# Fitting a nanobody to GDP-mannose pyrophosphatase

How can a binder grip a surface where small hydrophobic side chains sit among charges of both signs? This site on bacterial GDP-mannose pyrophosphatase poses that problem, with alanine, valine and leucine lying beside arginines and acidic residues.

Target sequence: MPFELIKSETLLKGRAFAIRRDWLKTPDGRETKYDIIEHGGSVILVPLDADGNLLFVRQYRHAAGTDLLELPAGTLDEGEEPAVCAAREIREETGFAAGTLEKIGEFYLAPGYSTEFMVVYLATDLKHDPLEADADEFLSVEKIPVKQALEMAEKGGIPDAKSLAALLLAQRYLW

Starting nanobody: EVQLVESGGGLVQAGGSLRLSCVASGITEPLDQMAWYRQPPGNERDWVATIIGGIPVYADSVKGRFTVSRDNAKNTLYLQMNSLEPEDTATYYCWDRKYKIWGQGTLVTVSS

Backbone model:
Amino acid sequence: MPFELIKSETLLKGRAFAIRRDWLKTPDGRETKYDIIEHGGSVILVPLDADGNLLFVRQYRHAAGTDLLELPAGTLDEGEEPAVCAAREIREETGFAAGTLEKIGEFYLAPGYSTEFMVVYLATDLKHDPLEADADEFLSVEKIPVKQALEMAEKGGIPDAKSLAALLLAQRYLW
Amino acid sequence: EVQLVESGGGLVQAGGSLRLSCVASGITEPLDQMAWYRQPPGNERDWVATIIGGIPVYADSVKGRFTVSRDNAKNTLYLQMNSLEPEDTATYYCWDRKYKIWGQGTLVTVSS
């Protein structure tokens, strides 16, 4: 049952997200509060080339304190459609334009504390056609055969939840 | 001052075609990412198509019927609309990502 919203207050506005506090009334009449990471939404891509490889990126994730192997992903600009974001992000991060983008799923990334909602795209018919990368992006592209990528995911070699979820949703297209 | 000015709207019978133009003025370099949106009467503004570095992306409702293109020499974005339906009736707006600006809109009315 949804809780009744009493009020909201923004606690912090950052560049990537805001933090808000919501005061709520539970169905049994008690008051509670949640601190929510307010995020505008994002896309994640499963880029499959003609040779049967998936294109991953490797980048430093400060919150994890390490480089992570991830499927390409990006945050929507204000008012940007997910399909437009996907078409832009794959070119910026991997240097390849997708001839075909197919929405294959969607999910909340961390709904216990974040509004971030991701849309998943299978990207095929890849052609090298880069866009300029963001000045703050320091990433490298790794091509990994589909079978190897799925084995890595099963064995804990891809400790990134959005990538695991996207691979699961993509399985029926990857054989 | 950067401005977007749409033109080419009008009244057309179902099944007909129109070509919309959006001229960008006051710019010093070509705009990389531009889009068309439309606002049906009494409704919210809907995305129609975007062009990113020469590559188009379309809303499902217009795929195969509409074509977006750009003439960099004229700083003009085009929307070729074919096989028009009454549901395409709307004010069409041009939008630019770099300056985050809208044009004034041009009305397209498709009669049955």

All structures and binding outcomes here come from evaluating computer models, not from measurement. Numbering is sequential along each chain rather than by an antibody scheme. Each design mutates the reference, the best binder so far, which is initially the starting nanobody.

## Design 1: I52Y

Binder I52, in CDR2, rests against target A87 and R88 and makes a backbone hydrogen bond to R91. Does predicted binding drop with I52Y?

Result: Yes, it drops. No reliable binding pose emerges, perhaps because tyrosine is too bulky this close to the target helix.

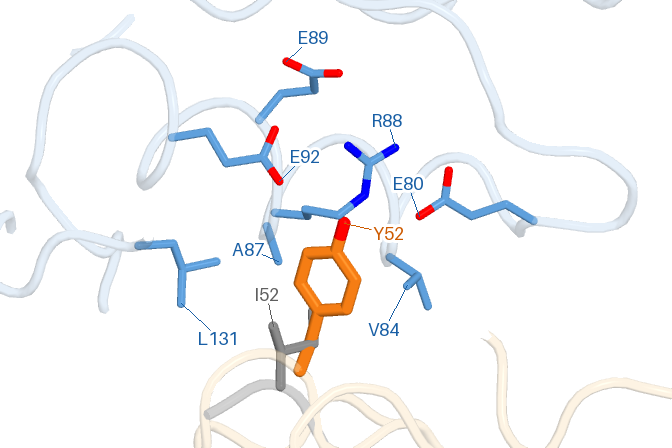
I52Y overlaid on the reference pose near target A87 and R88, with the old side chain gray, the new one orange and target residues blue. Each close-up shows one of several predicted models, with close polar atoms joined by dashes; some don't hold up in repeat predictions, and the text doesn't count them.

## Design 2: R97A

Binder R97, in CDR3, forms a salt bridge with target D77 and lies against R88 despite their like charges. Is R97A predicted to be the better binder?

Result: No, it is predicted to be worse, and its placement is uncertain. Losing the salt bridge probably outweighs any relief from repulsion.

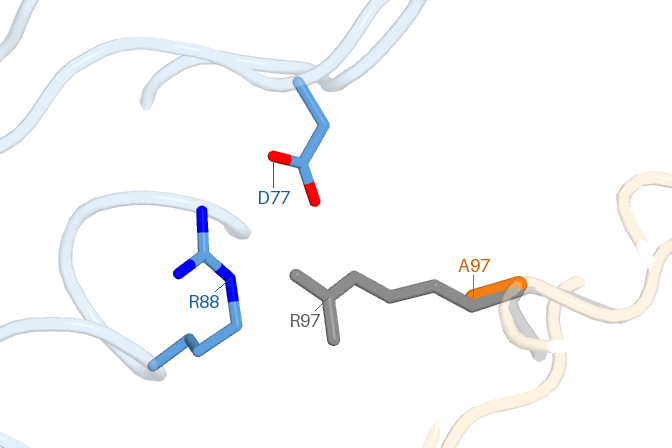
R97A overlaid on the reference pose, with target D77 and R88.

## Design 3: I55D

Binder I55, in CDR2, only grazes target R91, A97 and D129. Is I55D expected to increase affinity?

Result: No, a decrease is expected, with no dependable pose. Aspartate might have paired with R91, but it sacrifices hydrophobic surface and may repel D129.

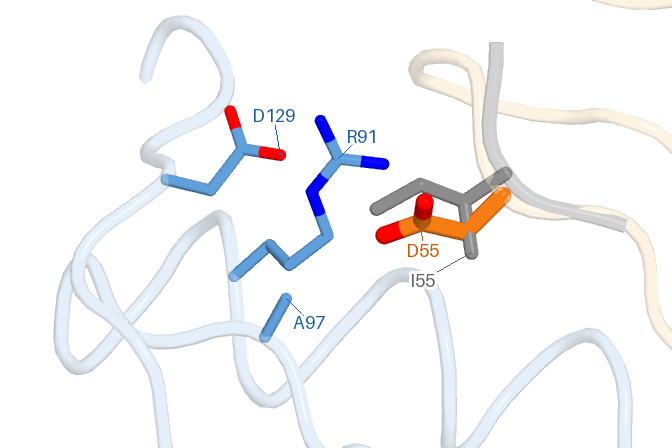
I55D overlaid on the reference pose, with target R91, A97 and D129.

## Design 4: R97H

Histidine replaces the binder arginine that pairs with target D77. Is modelled binding tighter or looser after R97H?

Result: Looser, and the model cannot settle on a pose. Shorter and mostly neutral, histidine is probably a poor partner for D77.

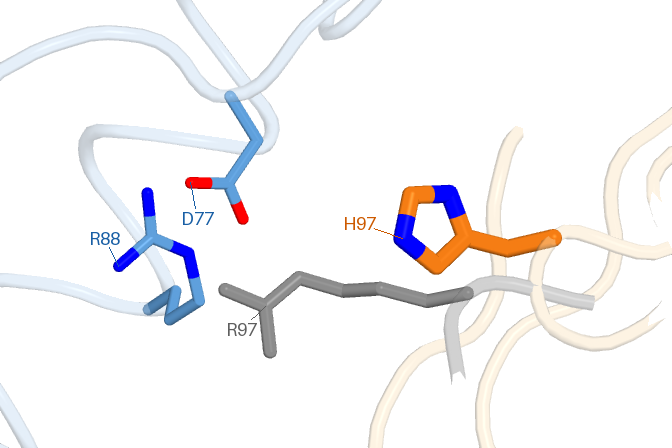
R97H beside target D77 and R88.

## Design 5: R97Y

Tyrosine puts an aromatic ring where binder R97 meets target D77 and R88. Is R97Y predicted at least to match the reference?

Result: No, it falls short, without a convincing pose. The ring could in principle stack on R88, but it offers D77 no positive charge.

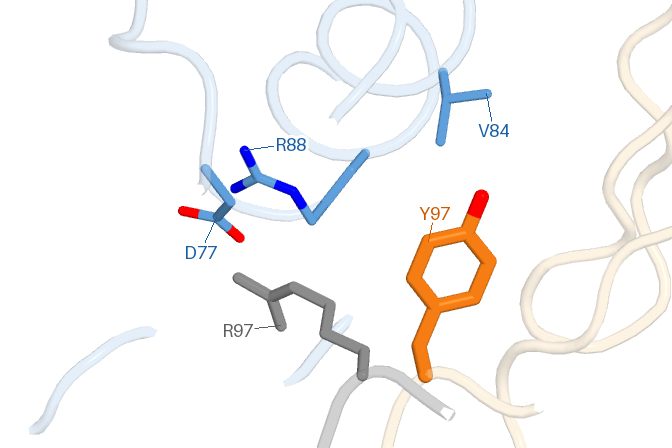
R97Y beside target D77, V84 and R88.

## Design 6: I55P

Proline replaces binder I55, which brushes target R91, A97 and D129. Is I55P predicted to bind worse?

Result: Yes, worse, and the docking is uncertain. Proline has little reach and restricts the backbone, possibly distorting CDR2.

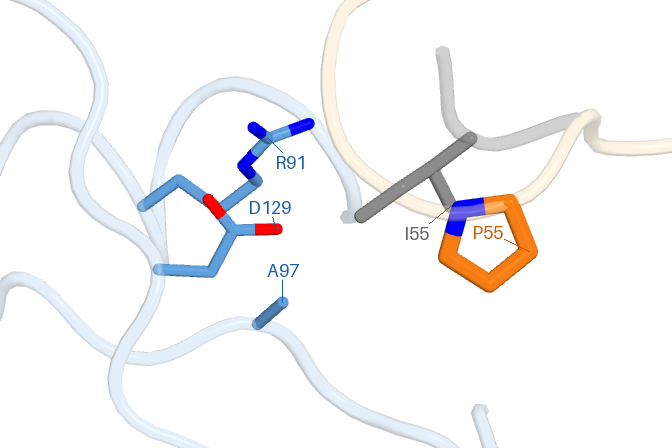
I55P overlaid on the reference pose, with target R91, A97 and D129.

## Design 7: T50L

Binder T50, in CDR2, sits against target V84. Does computed binding drop with T50L?

Result: Yes, it drops, leaving no trustworthy pose. Leucine suits valine chemically, but may need more room than threonine's place allows.

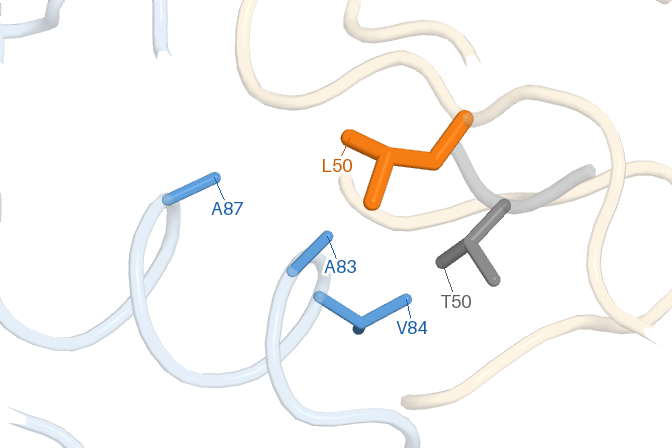
T50L beside target A83, V84 and A87.

## Design 8: R97L

Leucine offers a purely hydrocarbon side chain where binder R97 contacts target D77 and R88. Is R97L predicted to be the better binder?

Result: No, it is predicted to be worse, with its position unresolved. Hydrophobic bulk apparently cannot replace the salt bridge.

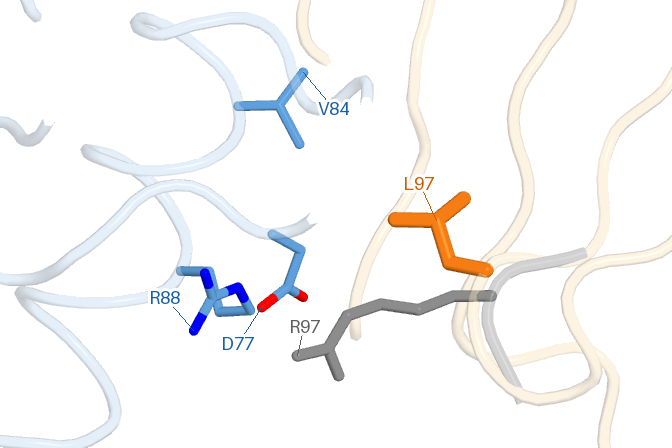
R97L overlaid on the reference pose, with target D77, V84 and R88.

## Design 9: I55L

Leucine shifts the branch point of binder I55, which lightly touches target R91, A97 and D129. Is I55L expected to increase affinity?

Result: Yes, an increase is expected, and this design becomes the reference. L55 packs against target R91. Its shape probably fits the arginine's hydrocarbon stem better, while retaining the hydrophobic reach that aspartate and proline lack.

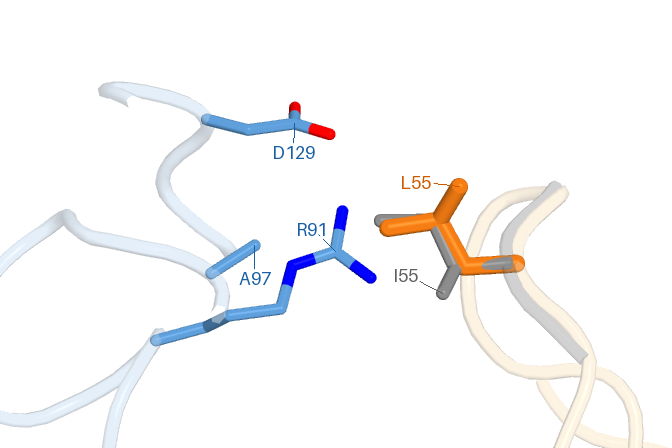
I55L beside target R91, A97 and D129.

## Design 10: R97Y with L55 in place

In the new reference, binder R97 still pairs with target D77 and leans on R88. Is modelled binding tighter or looser after R97Y?

Result: Much looser, with no credible pose. As with every other replacement here, the lost charge pair is the likely cause.

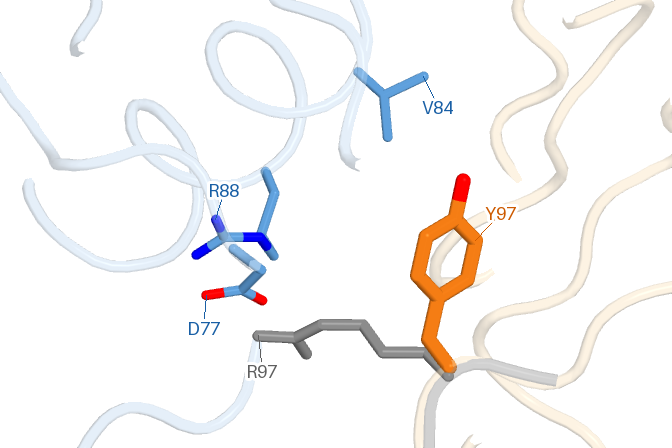
R97Y overlaid on the reference pose, with target D77, V84 and R88.

## Design 11: V57T

Binder V57, in CDR2, covers target A83 and V84. Is V57T predicted to be at least as good as the reference?

Result: No, it falls far short, and no clear pose appears. Threonine keeps valine's shape but swaps a methyl for a hydroxyl, which is probably costly to bury against this nonpolar patch.

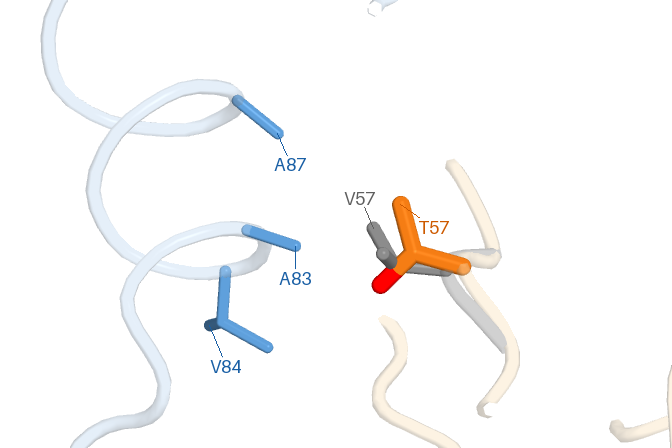
V57T overlaid on the reference pose, with target A83, V84 and A87.

## Design 12: G53N

Binder G53, in CDR2, makes only glancing contact with target R91. Is G53N predicted to bind worse?

Result: Yes, worse, so the I55L design remains the reference. N53 gains contact with target L131, which does not explain the decline. The loop may need glycine's backbone freedom.

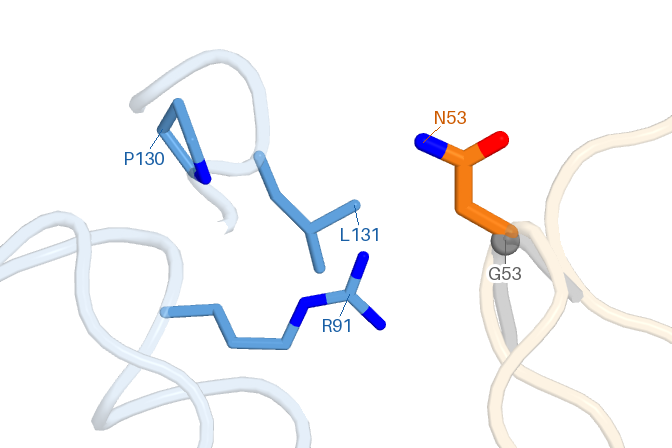
G53N beside target R91, P130 and L131.

## Design 13: I52V

Valine trims one carbon from binder I52, which now touches target R88 and hydrogen-bonds through its backbone to R91. Does predicted binding drop with I52V?

Result: No, it climbs, and the mutation joins I55L in the reference. V52 trades those contacts for packing on target A87. Binder D32 gains a salt bridge with target R91, while binder L55 moves from R91 to target L101. A smaller residue may let the loops settle more closely, consistent with tyrosine's poorer showing.

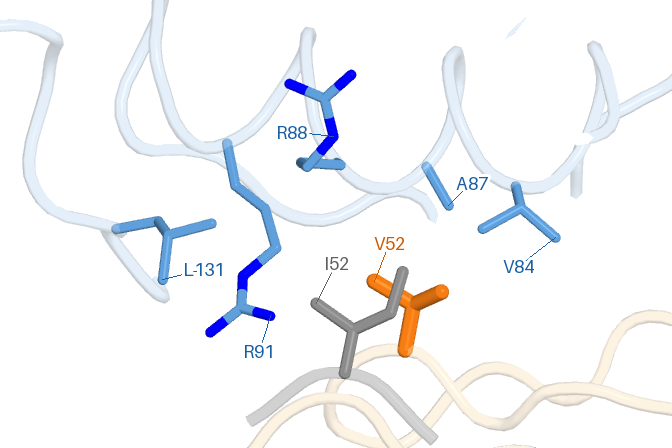
I52V beside target V84, A87, R88 and R91.

## Design 14: Q33I

Binder Q33, in CDR1, skims target E80, V84 and R88. Is Q33I predicted to be the better binder?

Result: Yes, it is predicted to be far better, and the mutation is carried forward. I33 lies against target R88, and neighbouring binder D32 gains contact with target L131. Isoleucine probably covers the nonpolar stem of R88 better than a polar amide does.

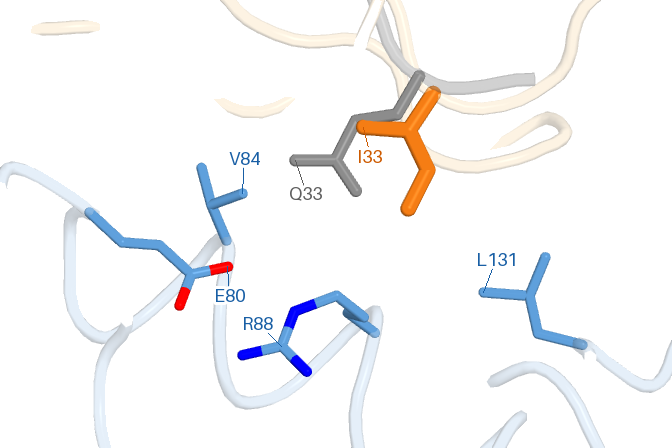
Q33I beside target E80, V84, R88 and L131.

## Design 15: V57I

Isoleucine adds one carbon to binder V57, which rests on target A83 and V84. Is V57I expected to increase affinity?

Result: Yes, an increase is expected, and the mutation is kept. I57 touches the same two residues, so no new partner explains the gain. Fuller hydrophobic coverage is plausible and fits the decline with threonine.

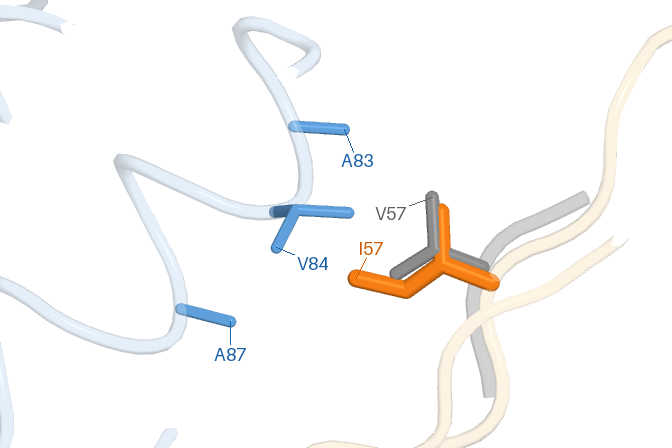
V57I beside target A83, V84 and A87.

## What this target wants from a binder

The best design overall carries Q33I/I52V/I55L/V57I. It is predicted to bind far better than the starting nanobody, and its interface is modelled with confidence.

Final nanobody: EVQLVESGGGLVQAGGSLRLSCVASGITEPLDIMAWYRQPPGNERDWVATIVGGLPIYADSVKGRFTVSRDNAKNTLYLQMNSLEPEDTATYYCWDRKYKIWGQGTLVTVSS

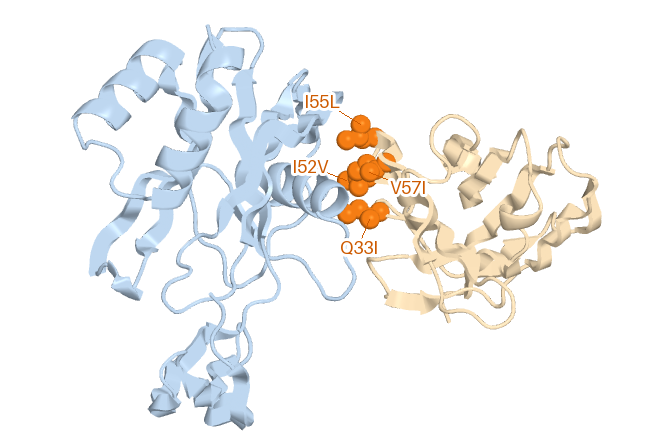
The final complex, with the target pale blue, the binder pale orange and the mutated side chains as orange spheres.

The predictions favor closely fitted aliphatic side chains along the target helix: binder I33 against R88, V52 against A87, and I57 over A83 and V84. Binder L55 extends this packing to target L101, while binder T50 and framework W47 contact target V84 and E81, respectively.

Two salt bridges accompany the packing. Binder R97 pairs with target D77, and every replacement tried weakens predicted binding. Binder D32 pairs with target R91, though it is never tested by mutation.

The predictions argue against removing arginine 97, adding bulk at binder positions 50 or 52, placing aspartate or proline at 55, putting a hydroxyl at 57, or exchanging glycine 53 for asparagine.